# Mutating an antibody Fv against a DUF5678 domain-containing protein

The target is a bacterial DUF5678 domain-containing protein.

Target sequence: MTDKKRFLEKNSILIKEFDRYVLEHPAFANKIPDNALVVMHLEGDDEFNNWAKETAQSVAEKDNPIVYVTITELKPVRSRIEKLKLELAA

Starting Fv, with VH and VL each numbered sequentially: VH: QVQLVQSGAEVKKPGASVKVSCKASGYNIKKYIMNWMRQAPGQGLEWMGWIADFLDYATYADKFQGRVTFTLDTSISTAYMELSRLRSDDTAVYYCARSESSRSILQIYPGIWGQGTLVTVSS VL: DVVMTQSPLSLPVTLGQPASISCRSSQSLGESGGNSYLHWYLQKPGQSPQLLIYLASNRASGVPDRFSGSGSGTDFTLKISRVEAEDVGVYYCMQTYTLDHTFGQGTKLEIK

Predicted starting complex, target first:
Amino acid sequence: MTDKKRFLEKNSILIKEFDRYVLEHPAFANKIPDNALVVMHLEGDDEFNNWAKETAQSVAEKDNPIVYVTITELKPVRSRIEKLKLELAA
Amino acid sequence: QVQLVQSGAEVKKPGASVKVSCKASGYNIKKYIMNWMRQAPGQGLEWMGWIADFLDYATYADKFQGRVTFTLDTSISTAYMELSRLRSDDTAVYYCARSESSRSILQIYPGIWGQGTLVTVSS
Amino acid sequence: DVVMTQSPLSLPVTLGQPASISCRSSQSLGESGGNSYLHWYLQKPGQSPQLLIYLASNRASGVPDRFSGSGSGTDFTLKISRVEAEDVGVYYCMQTYTLDHTFGQGTKLEIK
């Protein structure tokens, strides 16, 4: 019964990853129409993708083109530690 | 022209419940997130949560979880906030506010606000 | 919870002079050059809050261009280039980066 919360959280994660991607690829931003409703899809997650599509269709206005962004691969999560120091307390 | 008109002021005793209404006009309430906030006298704004028909979902700030319920009656374009087990520190002006969205359905921020409803809780 | 901290909490200003309000978050609200989920509101005396700035730097419809927002990450600023009498009120920042939103404590702007 937490499927809706799970979808909202996943959507939030993916749109933030997309914002980061666009920052790193500024020419890509020019491909997105003004006033577009951006809908995140993740390849392999049919339940989420169907929810995202239906949700977007229910709220889109006729002057808001829907643009689907399908993420086909995400990089794995990795440690952000650049350097560390280990000290043993005696 | 988008407008949110809230119900009138209420006086309640501790332990009671209050249900504030927020009537929306000029837009389709089913397509937007509705926020609820409150402001105790002389204090800052406090977010209570939001509800969205198109998401079939409501979220509540932890402080209010278990005491507050948001509902929508889309047939009359009206949002409701019900707060139970009232205490004197629940005395506040309660606001509804419609979220705007940017490029995504969750890139949101409150835009249009209702006029506020004073709820006074006193013995 | 994301904590939003405003400074100053009280801001007396001479008419026609600039004003600046700071808002700091306990976690990043977005990347520089991207969307920052930080918004500014003005509550004039006796009124409901009104949106001034959304997504850190965009002026809401009808907001004069003397209002500007800037910042990214955890540090944000609202500036008023020349304060007018109608600018009196309490200014709030708000984050919507998380599903549970948070307001700053407010900055009361007064004409001295």

All structures and mutation effects here are inferred from computational predictions rather than measured.

## Trial 1

The model suggests that VH Trp50Phe, Phe54Gln and Ser104Phe together lower affinity, so the starting design remains the baseline. VH Phe104 reaches beyond target Ile15 to Phe18, Val38 and Met40. However, VH Gln54 gives up target Thr55, VH Phe50 loses a marginal contact with target Leu8, and the salt bridge from VH Lys31 to target Glu61 breaks. These losses may outweigh the added packing.

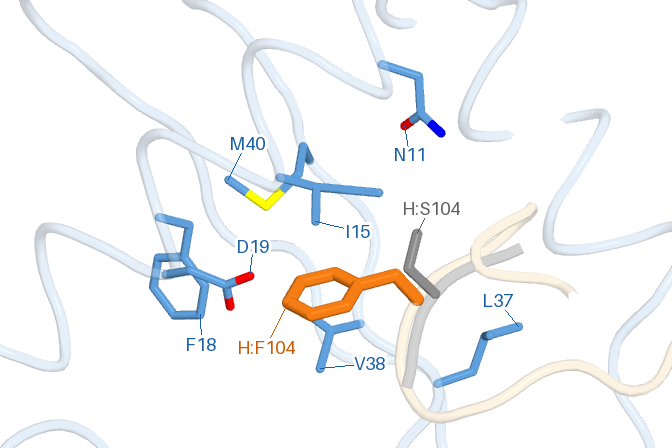
VH Ser104Phe near target Ile15, Phe18, Val38 and Met40, with the old side chain gray, the new one orange and target residues blue. Dashes in these pictures mark polar contacts in a single prediction; some don't hold up in repeat predictions, and the text doesn't count them.

## Trial 2

With VH Phe54Ile and VL Asn35Lys in place, the binder is predicted to underperform the baseline. VL Lys35 turns a hydrogen bond to target Asp19 into a salt bridge. VH Ile54 keeps target Val59 but trades Thr55 for Ser58, and VH Lys31 slips off target Val59. An aromatic ring may cover this helix better than a branched side chain.

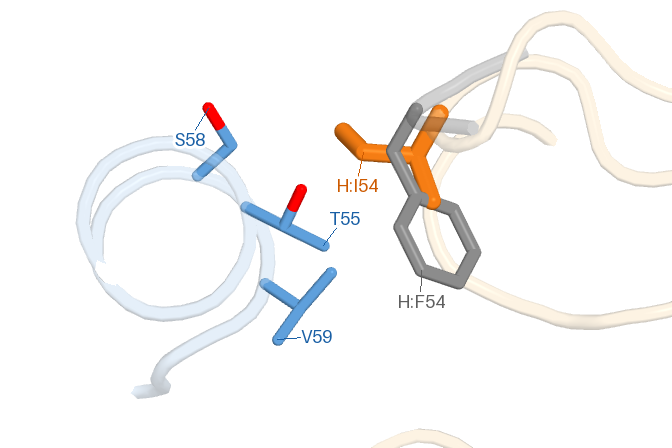
VH Phe54Ile beside target Thr55, Ser58 and Val59.

## Trial 3

If VH Leu55Arg and VL Tyr37Phe are applied, binding is expected to drop sharply. In the baseline, VH Leu55 rests against target Leu8, while VL Tyr37 only grazes target Ile15, Lys16 and Asp19. The variant cannot be placed reliably, so its contacts offer no explanation. Putting a charge beside a nonpolar leucine is one possible cause.

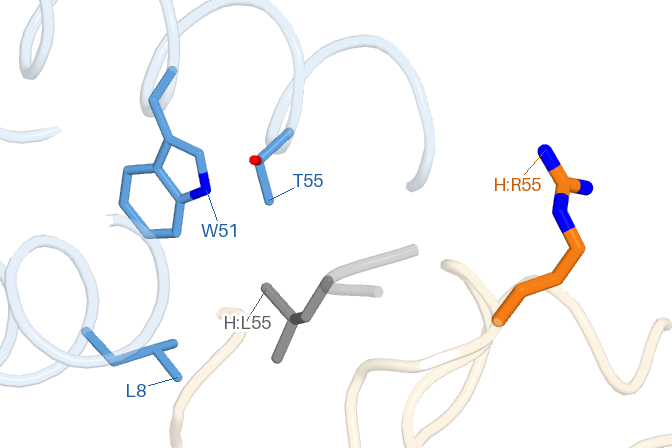
VH Leu55Arg, with the variant laid onto the earlier design's pose, near target Leu8, Trp51 and Thr55.

## Trial 4

The pair VH Ser101Arg and Ile105Phe improves predicted affinity, and both CDR-H3 mutations join the baseline. VH Ser101 has no lasting contact, whereas arginine lies against target Val59 and hydrogen-bonds to its backbone. VH Phe105 extends the isoleucine's contact with target Thr55 to Trp51 and Ala56. Both larger side chains appear to reach unused surface, and either could account for the gain.

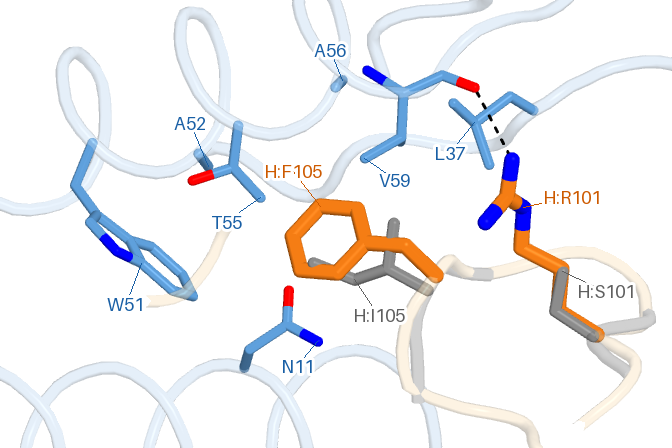
VH Ile105Phe and Ser101Arg among target Leu37, Trp51, Thr55, Ala56 and Val59.

## Trial 5

With VH Ser104Asn and VL Tyr37Trp, the modelled binder appears to hold the target more tightly, and both mutations are carried forward. VH Asn104 touches target Ile15, as the serine does. VL Trp37 keeps the tyrosine's contact with target Lys16 and adds Ile15. The broader indole ring plausibly covers more of this helix, though neither mutation is tested alone.

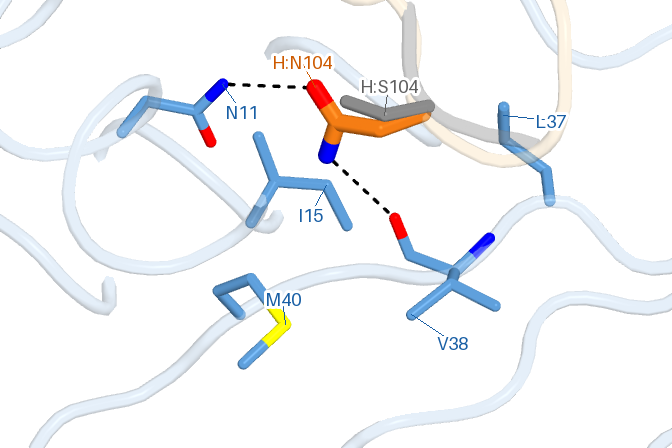
VH Ser104Asn near target Asn11, Ile15 and Val38.

## Trial 6

Carrying VH Lys31Gln and Phe54Ile, the design is predicted to be a weaker binder than the baseline. VH Gln31 stays on target Val59 but exchanges the salt bridge with Glu61 for a hydrogen bond to the backbone of Ala60. VH Ile54 touches target Ser58 as well as Val59. The cost could come from the lost charge, the lost ring or both.

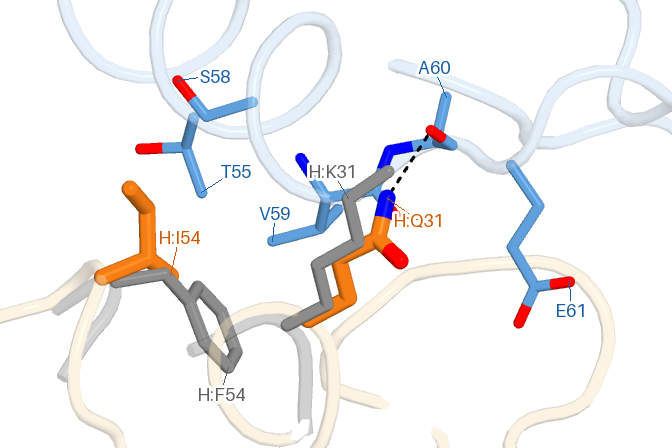
VH Lys31Gln and Phe54Ile beside target Ser58, Val59, Ala60 and Glu61.

## Trial 7

The model suggests that VH Arg101Phe with VL Gly33Pro leaves affinity about where it is, and the baseline stands. VH Phe101 abandons the arginine's contacts with target Val59 and settles against Leu37. VL Pro33, like the glycine, only brushes target Leu23. New hydrophobic packing may offset the lost hydrogen bond.

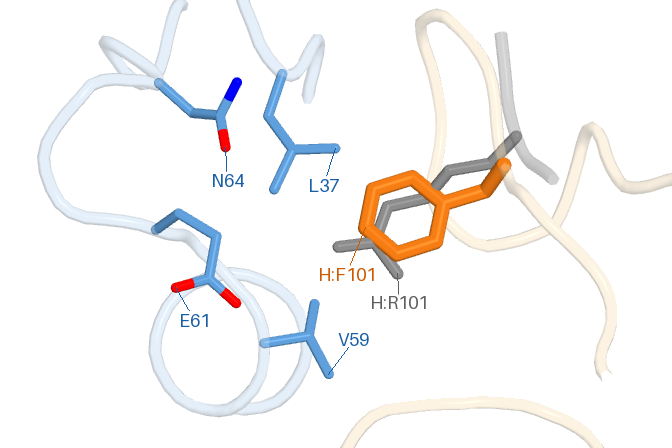
VH Arg101Phe near target Leu37, Val59, Glu61 and Asn64.

## Trial 8

With VH Tyr57Arg, VL Glu31Met and VL Gly34Leu in place, predicted binding falls below the baseline. VH Arg57 retains target Leu8 but loses Lys4 and Lys5, whose positive charges may repel it. VL Met31 still touches target Arg20 but cannot form the glutamate's salt bridge, and VL Leu34 finds no stable partner. Charge matching thus seems poorer at two sites.

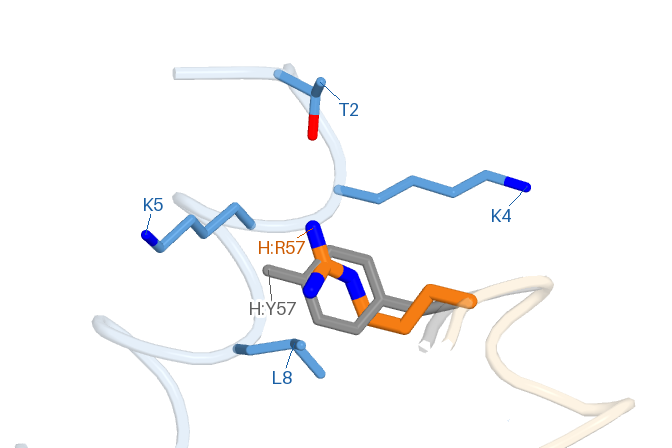
VH Tyr57Arg beside target Lys4, Lys5 and Leu8.

## Trial 9

If VH Lys31Gln, Phe54Ile and Leu55Ile are applied, binding is expected to go down. VH Ile55 preserves the leucine's contacts with target Leu8 and Thr55 and adds a backbone hydrogen bond to Lys4, yet it does not rescue the pair from trial 6. The salt bridge to target Glu61 is again lost, and VH Phe105 also leaves target Ala56.

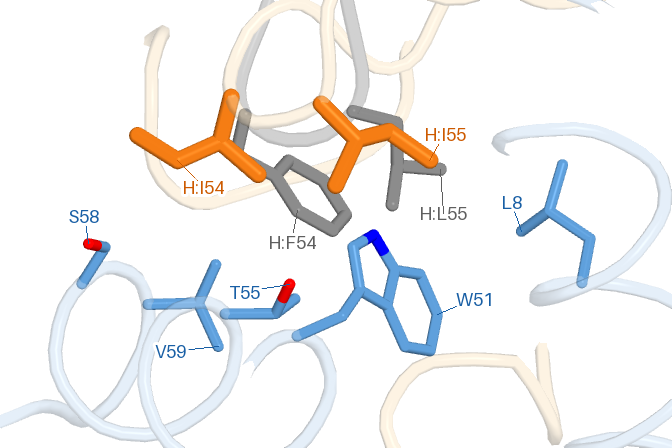
VH Leu55Ile and Phe54Ile near target Leu8, Thr55, Ser58 and Val59.

## Trial 10

The pair VH Leu55Tyr and Phe105Met greatly weakens predicted affinity. VH Tyr55 adds target Trp51 to the leucine's contacts, but VH Met105 holds only target Leu37, releasing Thr55 and Ala56. VL Trp37 also loses target Ile15. A flexible methionine may be less able than phenylalanine to span the target's strand and helix, although the bulkier tyrosine could contribute.

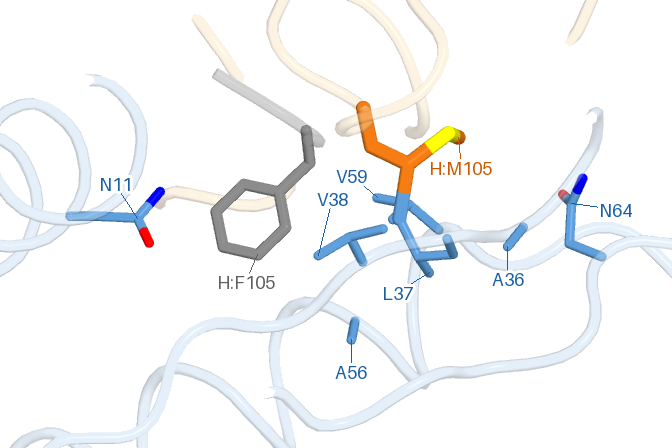
VH Phe105Met among target Leu37, Val38, Ala56 and Val59.

## Trial 11

With VH Tyr32Phe and Trp50Arg, the modelled binder appears to bind far less tightly. VH position 32 makes no persistent contact before or after. VH Trp50 sits against target Leu8 in the baseline, and arginine loses that contact. Replacing a large aromatic with a charge beside this nonpolar patch is the likelier cause, and it might also disturb the Fv's own packing.

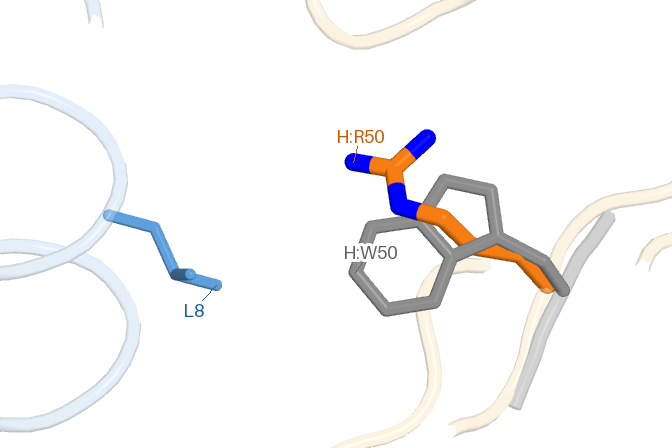
VH Trp50Arg near target Leu8.

## Trial 12

Carrying VH Arg103Asp and Phe105Leu, the design is expected to be a weaker binder than the baseline. VH Asp103 keeps the main-chain hydrogen bond with target Val38 but loses the arginine's packing against Ile32 and Val38. VH Leu105 retains target Thr55 and Ala56 without reaching Leu37. Both smaller side chains seem to leave the target's strand less well covered.

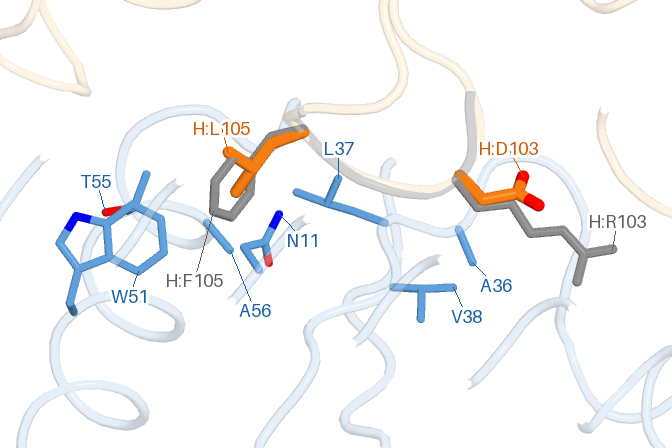
VH Phe105Leu and Arg103Asp near target Leu37, Val38, Thr55 and Ala56.

## Trial 13

The model suggests that VH Phe105His with VL Asn35Asp leaves affinity far lower than before. VH His105 touches target Ile15 instead of Leu37, Thr55 and Ala56, while VL Asp35 puts a negative charge close to target Asp19. VH Asn104 and VL Trp37 both lose target Ile15. A polar ring at a largely nonpolar site and charge repulsion could each drive this rearrangement.

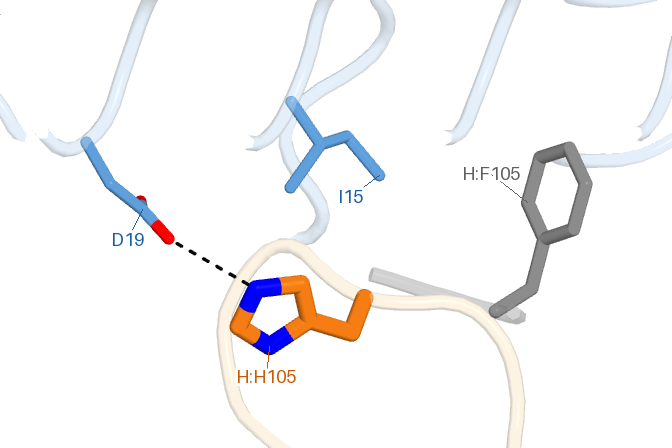
VH Phe105His, with the old binder laid onto the new pose, near target Ile15 and Asp19.

## Trial 14

With VH Asn104Trp, VL Glu31Gln and VL Trp37Tyr in place, the binder is predicted to trail the baseline. VH Trp104 spreads from target Ile15 onto Phe18, Val22 and Val38. Meanwhile, VL Gln31 replaces the salt bridge to target Arg20 with hydrogen bonds to Glu17 and Arg20, and VL Tyr37 lets go of target Ile15. The VL losses may outweigh the extra packing, or the tryptophan itself may fit poorly.

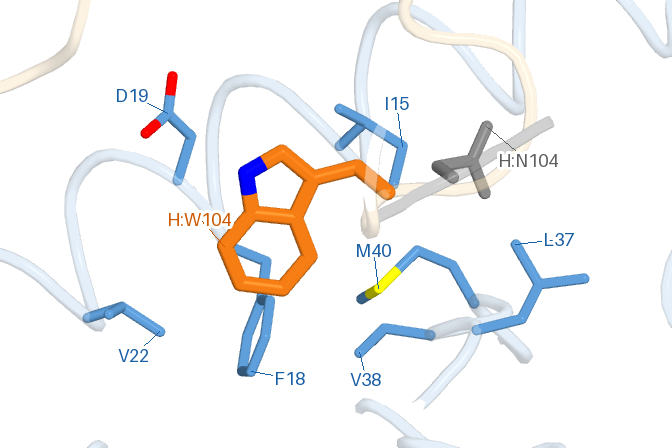
VH Asn104Trp among target Ile15, Phe18, Val22 and Val38.

## Trial 15

If VH Tyr32His and VL Trp37His are applied, binding is expected to stay roughly flat, and neither is kept. VH His32 only skims target Glu61. VL His37 gives up target Ile15 and Lys16 for a faint contact with Asp19. VH Arg103 may compensate, since it gains packing against target Phe18 and a salt bridge with Asp19.

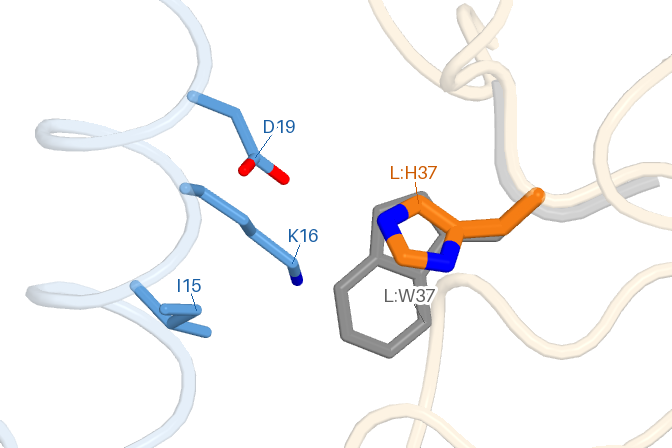
VL Trp37His beside target Ile15, Lys16 and Asp19.

## Trial 16

The combination of VH Glu100Asp, Asn104Arg and Tyr109Trp improves predicted affinity, and all three enter the baseline. VH Arg104 keeps target Ile15, adds Phe18 and Val38, and forms a salt bridge with Asp19. Its long aliphatic stem and charged tip seem well suited to a hydrophobic patch with an acidic rim.

Elsewhere, VH Arg103 shifts its side chain to target Asp34, and VH Lys31 loses its salt bridge with target Glu61. VH positions 100 and 109 have no lasting target contact before or after, though indirect effects remain possible.

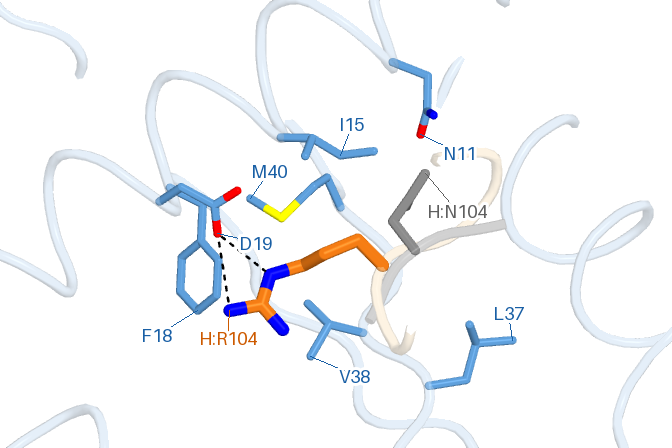
VH Asn104Arg among target Ile15, Phe18, Asp19 and Val38.

## Trial 17

Carrying VH Leu55Arg and Arg104Phe, the design is predicted to be a much weaker binder than the baseline. VH Phe104 keeps the hydrophobic contacts and adds target Met40, but forfeits the salt bridge with Asp19. VH Arg55 leaves target Leu8 and Thr55 for Trp51 and a salt bridge with Glu54, while neighbouring VH Asp56 loses its own bridge to target Lys4. Together with trial 3, this suggests that arginine at VH 55 disrupts how CDR-H2 sits.

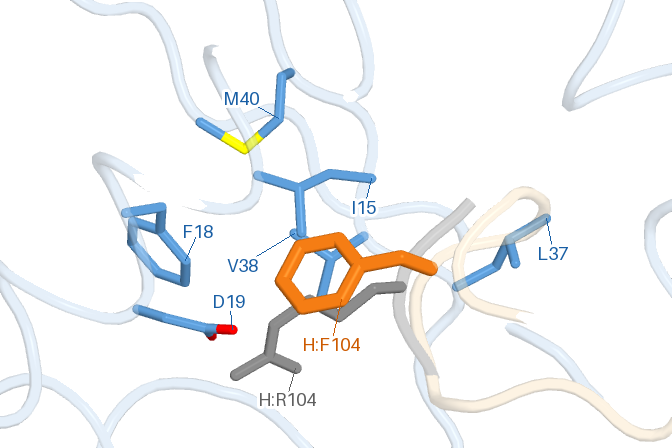
VH Arg104Phe near target Ile15, Phe18, Asp19, Val38 and Met40.

## Trial 18

The model suggests that VH Phe54Tyr, Arg103Tyr and Phe105Leu leave affinity far below the baseline. VH Tyr54 gains target Thr55, and VH Tyr103 trades target Asp34 for packing against Val38. VH Leu105 picks up target Ala52 but loses Leu37 and Val39. VH Arg101 also loses its polar links to target Val59 and Glu61. The main-chain bonds to target Val38 survive, so the cost probably lies in side-chain contacts.

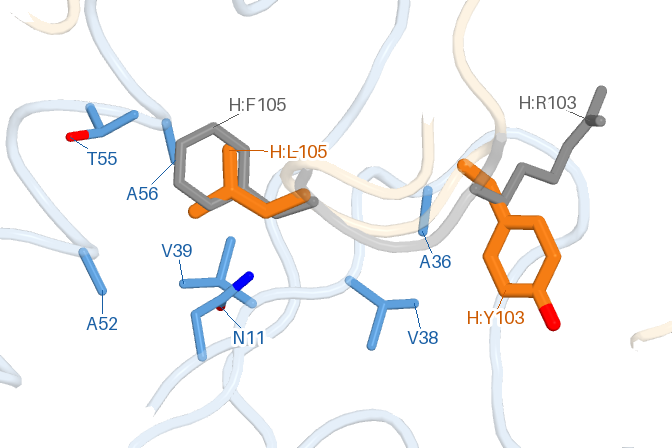
VH Phe105Leu and Arg103Tyr near target Val38, Val39, Ala52, Thr55 and Ala56.

## Final design

The best design is the baseline from trial 16, predicted to bind far better than the start and with a confidently modelled interface. It carries VH Glu100Asp, Ser101Arg, Ser104Arg, Ile105Phe and Tyr109Trp, plus VL Tyr37Trp.

Final sequence: VH: QVQLVQSGAEVKKPGASVKVSCKASGYNIKKYIMNWMRQAPGQGLEWMGWIADFLDYATYADKFQGRVTFTLDTSISTAYMELSRLRSDDTAVYYCARSDRSRRFLQIWPGIWGQGTLVTVSS VL: DVVMTQSPLSLPVTLGQPASISCRSSQSLGESGGNSWLHWYLQKPGQSPQLLIYLASNRASGVPDRFSGSGSGTDFTLKISRVEAEDVGVYYCMQTYTLDHTFGQGTKLEIK

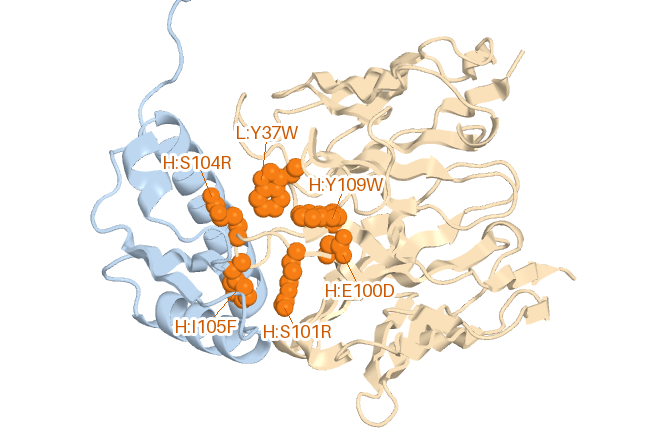
The whole final complex, with the target pale blue, the binder pale orange and side chains that differ from the start as orange spheres.

## What the predictions favor

Every trial combines mutations, so preferences at single positions are inferences.

In CDR-H3, the predictions favor main-chain pairing of VH 103 and 105 with target Val38. Phenylalanine at VH 105 spans target Leu37 and Val39 on the strand and Thr55 and Ala56 on the helix. Arginine suits VH 104, where it covers target Ile15, Phe18 and Val38 while pairing with Asp19. Arginines at VH 101 and 103 reach target Glu61 and Asp34 respectively, although VH 101 seems to tolerate phenylalanine.

In CDR-H2, they favor hydrophobic or aromatic side chains: VH Trp50, Leu55 and Tyr57 around target Leu8, and VH Phe54 on target Val59. The acidic VH Asp56 and VL Glu31 pair with target Lys4 and Arg20. Aromatic VL Trp37 and Tyr97 cover target Lys16, though a variant with histidine at VL 37 holds level.

The predictions argue against arginine at VH 50, 55 or 57, an acid facing target Asp19, and replacing VH Phe54, VH Phe105 or VL Glu31. Extra contact alone is a poor guide: aromatics at VH 104 touch much of the hydrophobic patch, yet appear only in variants with weaker predicted binding.